Designing a nanobody against an archaeal DUF2007 protein

The target is a DUF2007 domain-containing protein from Archaea, and the sequence used here may be one domain of it. The binding site spans several strands and their neighboring loops, mixing hydrophobic, small polar and charged side chains.

Target sequence: MEGAIIEVCSGDTAFTIVPENPPEISIEAIVERIEKSGFSCSLSSKFCHTFDGEFEMTLYPSGRLLVRAPNIEEAKKIAALHIGEWLAS

Starting nanobody: QVQLQESGGGLVQAGSSLRLACAATGSTSGIQLMGWYRQAPGKQRGMVAIINTGGDAEYADSVKGRFTISRDNAKNTVYLQMNSLKPEDTATYYCHAFLFPPEGGDLHQRHYWGQGTQVTVSS

This is the structural model for those sequences.
């Protein structure tokens, strides 16, 4: 029911949120939704989009989200709150 | 912390070439992207070229075919070869590095910028 897999990255403060299914909407639409949630896109490229706001994150073309969170439990809360909002078709 | 030092700017005639270099020093492990942005007076800073660690590059449409970005990972240095320069290329050129996730940095320190080097192309 989570709809995502969370992988621990660099120093236990970065986590990759991997959606169970590839997003059916464009990366541009996902970026727009993220910005409407109060984030600012700080880098836009074919390699990734980076965002500043309540927390730091990077969106990859596959729909994977790399987030900075203090621990895995906070990363799970971020995934549960946002993955359906930003990635839903 | 990462420090970026640009070099190679100058005043040239239209049609000429210049090569910019940007050396990264400090805590450089984790730099994912390096590149060049430029800003002319009265305009926003815009992407010129960016390159990842594997050598894949993206270019602004206005420079495709004229500019080439390259990277020497051993020296942590990126280069911008600028050929067939036009007056419209006149700008301050800034080196940029993106790290994610950087070790020990804060959130707004993940994007590092050089001080800029001036390129002026006269007709």
């Amino acid at each position: 029911m989570e709809g995502a897999i969370i992988e621990v990255c660099s120093g236990d403060t970065a986590f990759t949120i991997v959606p169970e299914n590839p997003p059916e909407i464009s990366i541009e639409a996902i970026v727009e939704r993220i910005e409407k949630s109060g984030f600012s896109c700080s880098l836009s490229s074919k390699f990734c989009h980076t965002f500043d706001g309540e927390f730091e994150m990077t969106l990859y073309p596959s729909g994977r989200l790399l987030v900075r969170a203090p621990n895995i439990e906070e990363a799970k809360k971020i995934a549960a709150l946002h993955i359906g909002e930003w990635l839903a078709s | 912390q990462v420090q970026l030092q640009e070099s190679g700017g100058g005043l040239v005639q239209a049609g000429s070439s210049l090569r910019l270099a940007c050396a990264a020093t400090g805590s450089t492990s984790g730099i994912q992207l390096m590149g060049w942005y430029r800003q002319a007076p009265g305009k926003q800073r815009g992407m010129v070229a960016i390159i990842n660690t594997g050598g894949d590059a993206e270019y602004a449409d206005s420079v495709k075919g004229r500019f080439t970005i390259s990277r020497d990972n051993a020296k942590n240095t990126v280069y911008l070869q600028m050929n067939s320069l036009k007056p419209e290329d006149t700008a301050t050129y800034y080196c940029h590095a993106f790290l994610f996730p950087p070790e020990g940095g804060d959130l707004h320190q993940r994007h590092y910028w050089g001080q800029g080097t001036q390129v002026t192309v006269s007709s």

All structures and binding effects here are computed, not measured. Numbering is sequential along each chain, without an antibody scheme, and CDR1, CDR2 and CDR3 are the nanobody's binding loops. Every replacement is made in the binder, and each trial is compared with the baseline, the best design so far.

Trial 1 puts valine in place of Glu58 in CDR2 and histidine in place of Phe98 in CDR3. Glu58 lies against the target's Ser45 and Lys46, hydrogen bonding to the lysine's backbone, while Phe98 rests on target Leu43 and Thr50. Is binding worse or better?

Prediction: Worse. No reliable pose emerges. Valine's side chain cannot hydrogen bond and histidine is more polar than phenylalanine, so either could be responsible.

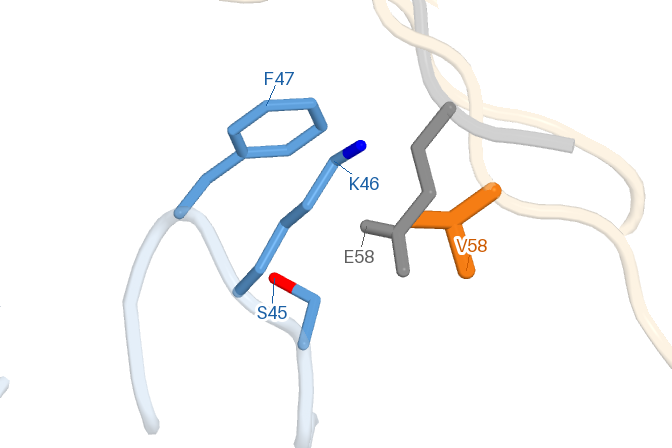
Valine in place of Glu58 near target Ser45, Lys46 and Phe47, with the old side chain gray, the new one orange and target residues blue. In every panel, a dashed line is a polar contact in that particular model; the description keeps to bonds found in a majority of the models.

Trial 2 puts alanine in place of Asn52, a CDR2 residue touching the target's Phe47, and aspartate in place of Glu58. Does this version improve on the baseline?

Prediction: No, binding is on a par. Ala52 still touches target Phe47, and Asp58 keeps the backbone hydrogen bond, though contacts with target Ser45 and Leu43 fade. Preserving the main CDR2 interactions may be enough. The baseline stays.

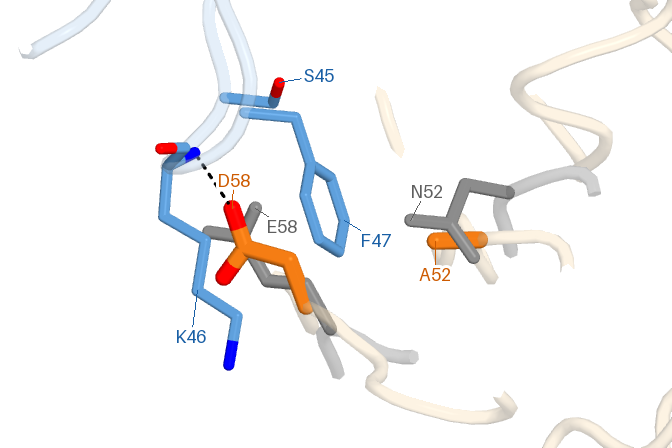
Aspartate in place of Glu58 and alanine in place of Asn52, near target Ser45, Lys46 and Phe47.

Trial 3 puts arginine in place of Pro102 and isoleucine in place of Leu107. These CDR3 residues only graze the target's Arg68 and Glu56, respectively. Would you expect the pair to help?

Prediction: Yes, it should help, and this becomes the baseline. Arg102 brushes target Ser10 and Ile107 brushes target Arg68, to which the binder's His108 gains a hydrogen bond. With such light direct contacts, the benefit may come from the loop settling differently.

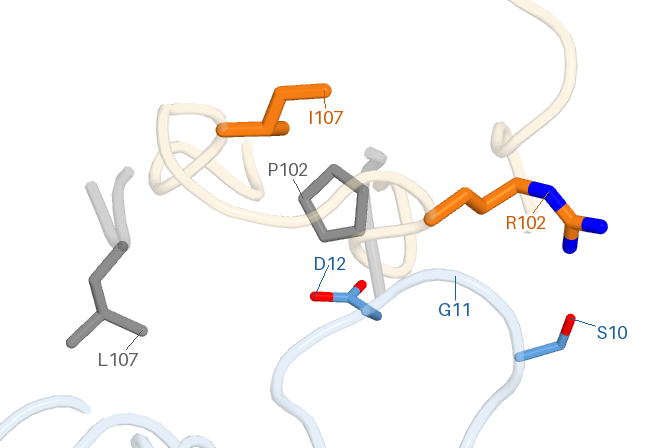
Isoleucine in place of Leu107 and arginine in place of Pro102, with the old binder laid onto the new pose near target Ser10, Gly11 and Asp12.

Trial 4 puts arginine in place of Gln32, which skims the target's Tyr60 from CDR1, and isoleucine in place of Asp56, which meets target Phe47 from CDR2. True or false: binding changes very little.

Prediction: False; binding deteriorates sharply, with no dependable pose. A hydrophobic side chain might seem a natural neighbor for phenylalanine, but aspartate could be supporting the CDR2 turn. The added arginine may also contribute.

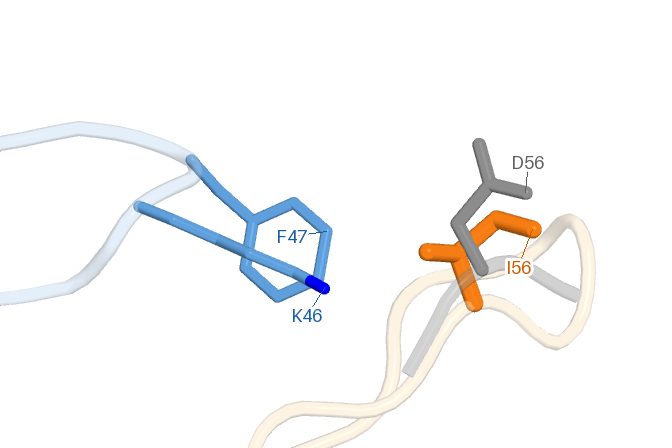
Isoleucine in place of Asp56, near target Lys46 and Phe47.

Trial 5 puts methionine in place of Asp56, beside the target's Phe47, and aspartate in place of Ala57, whose backbone hydrogen bonds to target Lys46. Good idea or bad idea for binding?

Prediction: Bad idea; binding drops. The pose is again uncertain, so contacts offer no explanation. Moving the negative charge one position along evidently does not preserve the modelled fit.

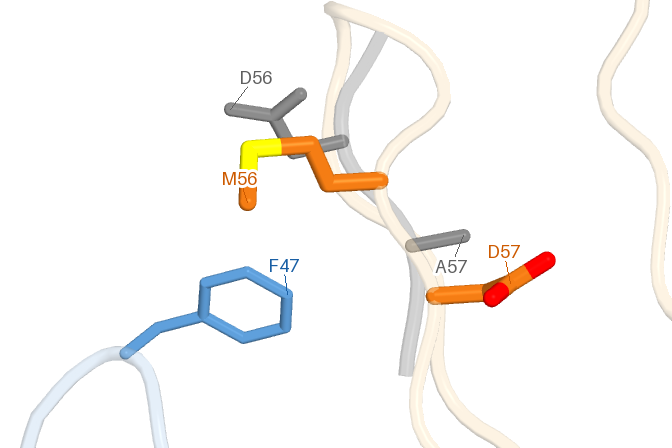
Aspartate in place of Ala57 and methionine in place of Asp56, near target Phe47.

Trial 6 puts aspartate in place of Glu58, the partner of the target's Lys46, and phenylalanine in place of Ile107, which lightly touches target Arg68. Does affinity rise?

Prediction: No, it falls. Asp58 keeps its hydrogen bond, and Phe107 reaches target Ala14 and Leu66. Since Asp58 is tolerated in trial 2, suspicion leans toward the bulky ring, though neither replacement is tested alone.

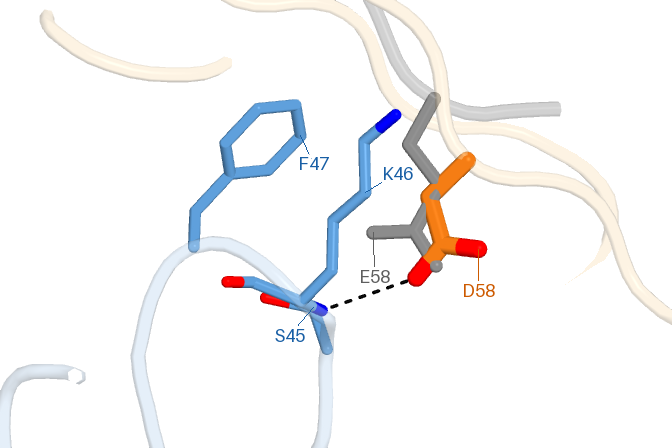
Aspartate in place of Glu58, near target Ser45, Lys46 and Phe47.

Trial 7 puts proline in place of Asp56, next to the target's Phe47, and alanine in place of Arg102, at the edge of target Ser10. Is binding worse or better?

Prediction: Much worse, and no convincing pose forms. Proline may constrain CDR2, while alanine gives up arginine's reach. Every variant lacking Asp56 loses its pose, which hints at a structural role, although each carries another replacement.

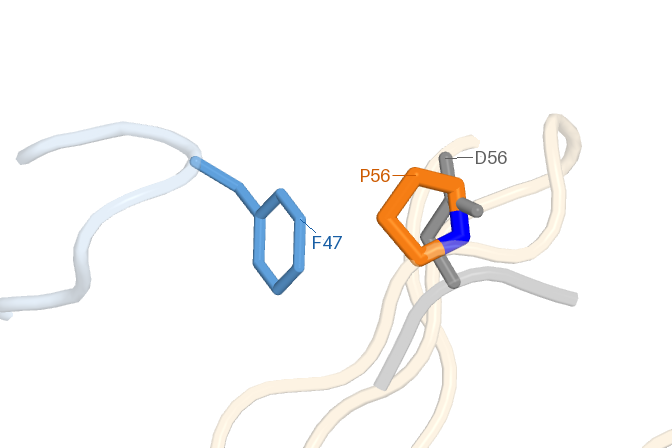
Proline in place of Asp56, near target Phe47.

Trial 8 puts isoleucine in place of Phe100 and alanine in place of Pro101, both in CDR3. Phe100 leans on the target's Leu66, while Pro101 has no lasting contact in this baseline. Does this version bind more strongly?

Prediction: Yes, binding improves, and both replacements carry forward. Ile100 keeps the contact with target Leu66, and Ala101 stays clear. Arg102 now hydrogen bonds to target Ser10, while His108 loses its bond to target Arg68. A smaller hydrophobic group and a freer backbone may together seat the loop better.

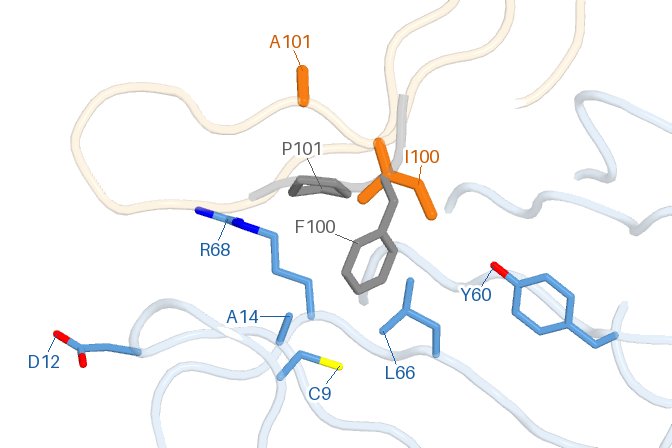
Isoleucine in place of Phe100 and alanine in place of Pro101, near target Ala14, Tyr60, Leu66 and Arg68.

Trial 9 puts isoleucine in place of Leu33 in CDR1 and lysine in place of Gln109 in CDR3. Leu33 touches the target's Leu43 and Phe47. Gln109 lies along target Glu56 and Met57, hydrogen bonding to target Thr58 and, through its backbone, to Glu56. Should this help engagement?

Prediction: No, it should hinder it greatly. Ile33 keeps only target Phe47. Lys109 forms a salt bridge with target Asp52 but loses glutamine's hydrogen bonds, and the binder's His111 leaves target Thr50. The new charge pair probably cannot repay these losses along the strands.

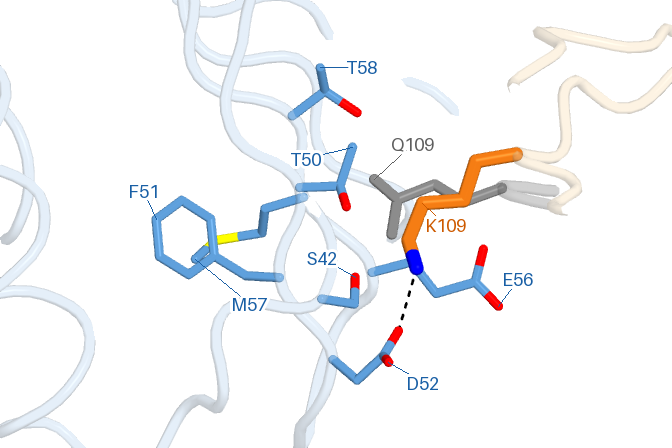
Lysine in place of Gln109, near target Thr50, Asp52, Glu56, Met57 and Thr58.

Trial 10 puts tyrosine in place of Leu33 and threonine in place of Asn52, both of which border the target's Phe47. True or false: binding hardly changes.

Prediction: False; it deteriorates greatly, leaving no trustworthy pose. A large ring and a branched side chain may crowd target Phe47, but this remains a guess.

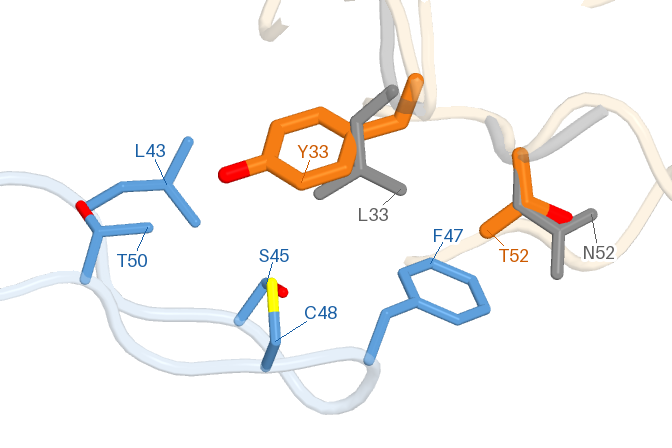
Tyrosine in place of Leu33 and threonine in place of Asn52, with the variant laid onto the earlier design's pose near target Leu43 and Phe47.

Trial 11 puts aspartate in place of Glu58, by the target's Lys46, and tyrosine in place of Phe98, which covers target Leu43, Cys48 and Thr50. Good idea or bad idea?

Prediction: Bad idea; affinity declines. Asp58 holds its hydrogen bond, and Tyr98 adds one to target Thr58 but loses target Cys48. This patch may prefer a wholly nonpolar ring, though Asp58 could share the cost.

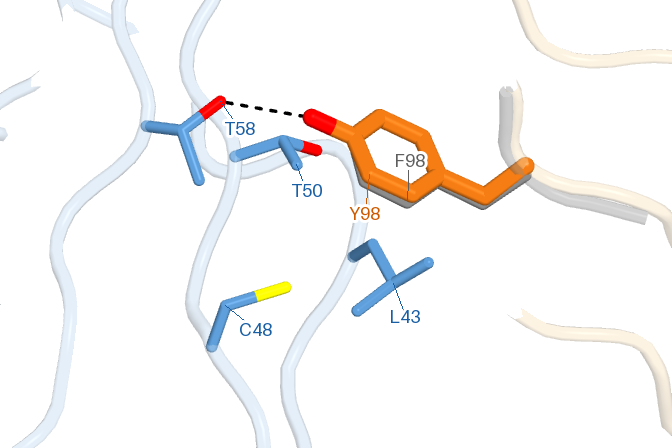
Tyrosine in place of Phe98, near target Leu43, Cys48, Thr50 and Thr58.

Trial 12 puts leucine in place of His96, which just reaches the target's Leu43 from CDR3, and glutamine in place of Arg102, which hydrogen bonds to target Ser10. Is this a gain in affinity?

Prediction: No, it is a large loss. Leu96 settles against target Leu43, but Gln102 finds no stable partner. Losing arginine's reach would fit trial 7 too, although changing the base of CDR3 could also disturb the loop.

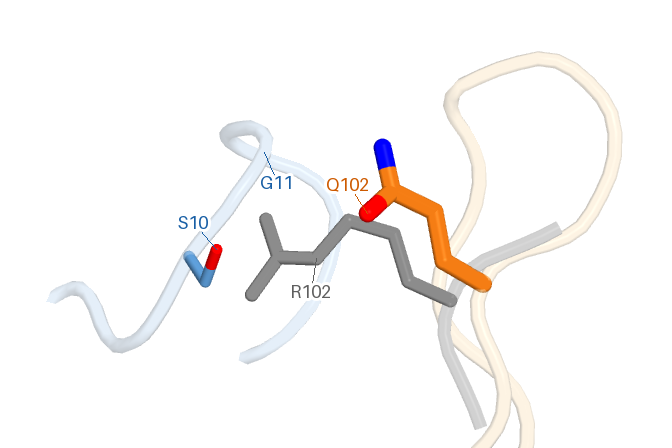
Glutamine in place of Arg102, near target Ser10 and Gly11.

Trial 13 puts valine in place of Ile50, against the target's Phe47 in CDR2, and tyrosine in place of Arg110, a CDR3 residue now only grazing target Glu56. Is binding worse or better?

Prediction: Worse. Val50 still meets target Phe47, and Tyr110 makes no persistent contact. The contacts explain little, though thinner hydrophobic cover or lost attraction to the glutamate could matter.

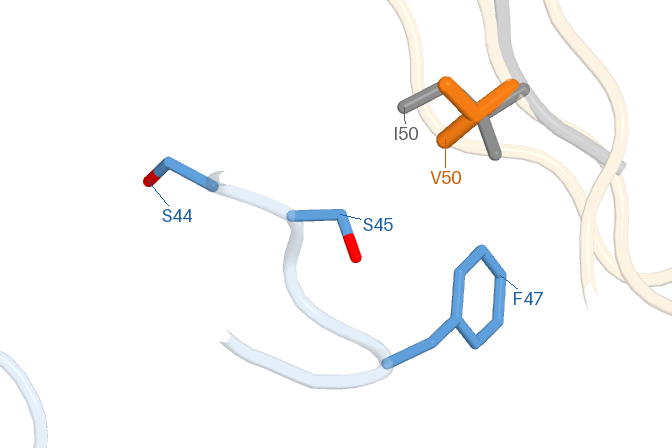
Valine in place of Ile50, near target Ser44, Ser45 and Phe47.

Trial 14 puts aspartate in place of Glu58, alongside the target's Lys46, and tryptophan in place of Phe98, over target Leu43, Cys48 and Thr50. Does this improve on the baseline?

Prediction: No, binding declines. Asp58 keeps its bond, and Trp98 extends the ring's contacts to target Thr58. However, the binder's Gln109 loses its backbone bond to target Glu56 and its contact with Met57, suggesting that the larger ring displaces it.

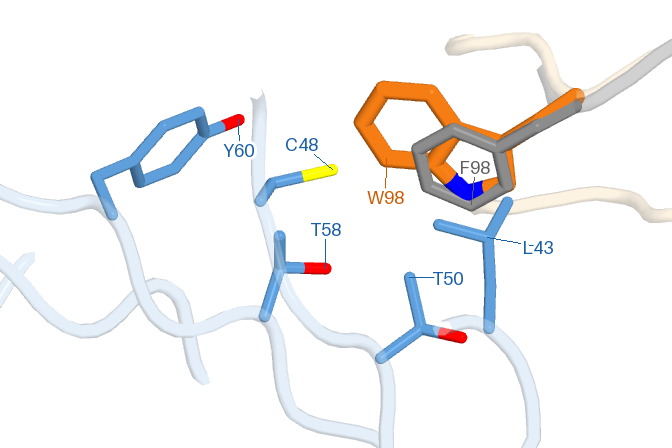
Tryptophan in place of Phe98, near target Leu43, Cys48, Thr50 and Thr58.

Trial 15 puts threonine in place of Asp106 and arginine in place of His108, both in CDR3. Asp106 hydrogen bonds to the target's Thr13 and forms a salt bridge with target Arg68, which His108 also touches. Would you expect this to help?

Prediction: Yes, it should, and this becomes the baseline. Thr106 keeps the hydrogen bond but gives up the salt bridge. Arg108 forms its own with target Glu56 while lying against Arg68. Pairing with the glutamate plausibly offsets the repulsion between the arginines, though the credit belongs to both replacements together.

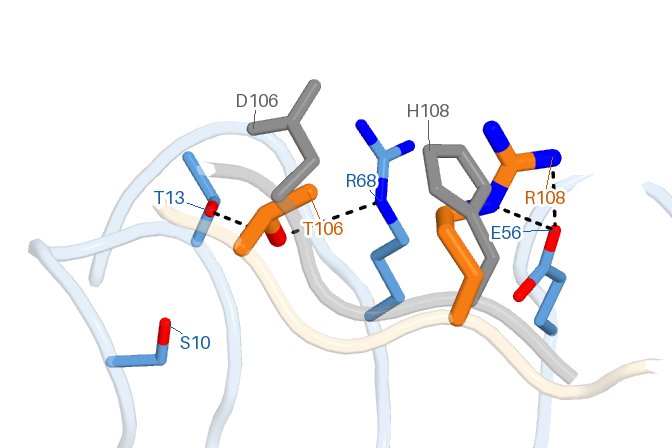
Threonine in place of Asp106 and arginine in place of His108, near target Thr13, Glu56 and Arg68.

Trial 16 puts arginine in place of Asn52, beside the target's Phe47, and tryptophan in place of Phe98, on target Leu43, Cys48 and Thr50. True or false: binding changes very little.

Prediction: False; it weakens greatly. Arg52 still touches target Phe47 and Trp98 again reaches target Thr58. Yet Ile100, Arg108 and Gln109 lose close contact with target Leu66, Glu56 and Met57, respectively. The added bulk seems to pry CDR3 away.

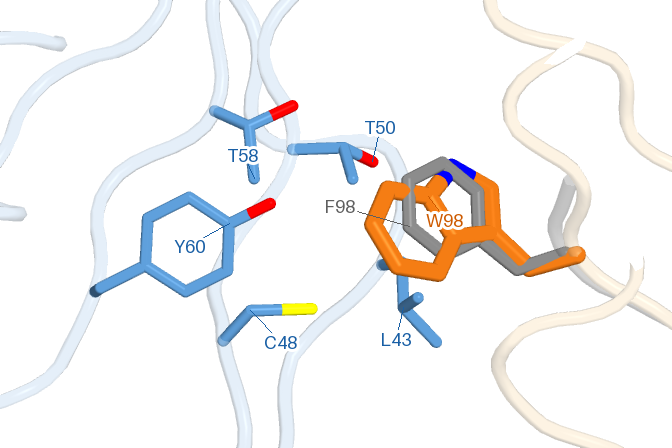
Tryptophan in place of Phe98, near target Leu43, Cys48, Thr58 and Tyr60.

Trial 17 puts valine in place of Leu33, which contacts the target's Phe47, and leucine in place of Ile100, which contacts target Leu66. Good idea or bad idea?

Prediction: Bad idea; binding drops steeply. Both contacts survive, but Arg102 loses its bond to target Ser10 and His111 slips off target Leu43, despite some gains elsewhere. Even similar side chains may shift the whole fit, and every variant lacking Leu33 is predicted to do far worse.

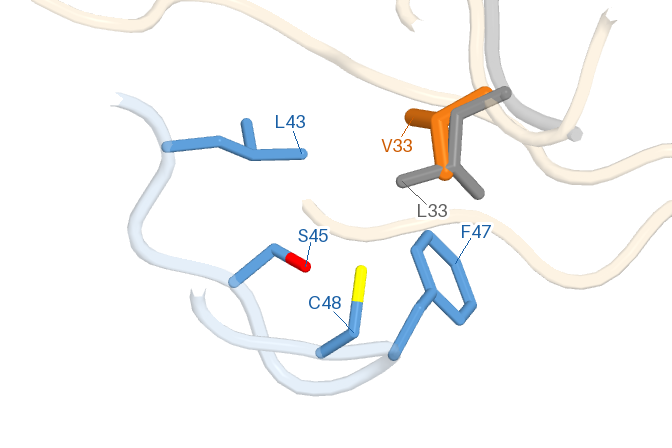
Valine in place of Leu33, near target Leu43, Phe47 and Cys48.

The best design overall comes from trial 15 and carries Ile100, Ala101, Arg102, Thr106, Ile107 and Arg108, all in CDR3. It is predicted to bind far better than the start, with a confidently modelled interface.

Final nanobody: QVQLQESGGGLVQAGSSLRLACAATGSTSGIQLMGWYRQAPGKQRGMVAIINTGGDAEYADSVKGRFTISRDNAKNTVYLQMNSLKPEDTATYYCHAFLIAREGGTIRQRHYWGQGTQVTVSS

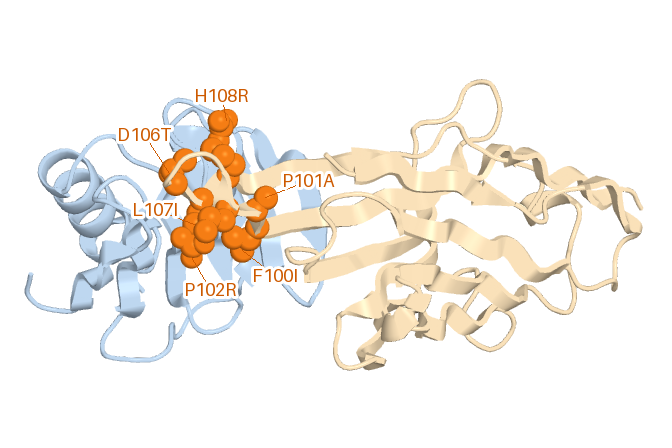
The whole final complex, with the target pale blue, the binder pale orange and side chains that differ from the start as orange spheres.

What does this target want? The predictions favor surrounding its Phe47 with the binder's hydrophobic Leu33 and Ile50, a small residue at 52, and Asp56. Next door, the binder's Ala57 backbone and an acidic side chain at 58 hydrogen bond to target Lys46. Over target Leu43, Cys48 and Thr50, phenylalanine at binder position 98 fares better than the larger or more polar rings tried.

Along CDR3, the predictions favor compact, hydrophobic isoleucines at 100 and 107, facing target Leu66 and Ala14, with alanine at 101. Polar side chains secure the rest: Arg102 to target Ser10, Thr106 to target Thr13, Arg108 to target Glu56, Gln109 to target Thr58 and His111 to target Thr50.

They argue against replacing the binder's Leu33 or Asp56, shortening Arg102, adding bulk at 98 or 107, and trading Gln109's hydrogen bonds for a salt bridge. Because replacements come in pairs, these single-position preferences are inferences, but a new contact repeatedly brings no predicted gain when established ones loosen.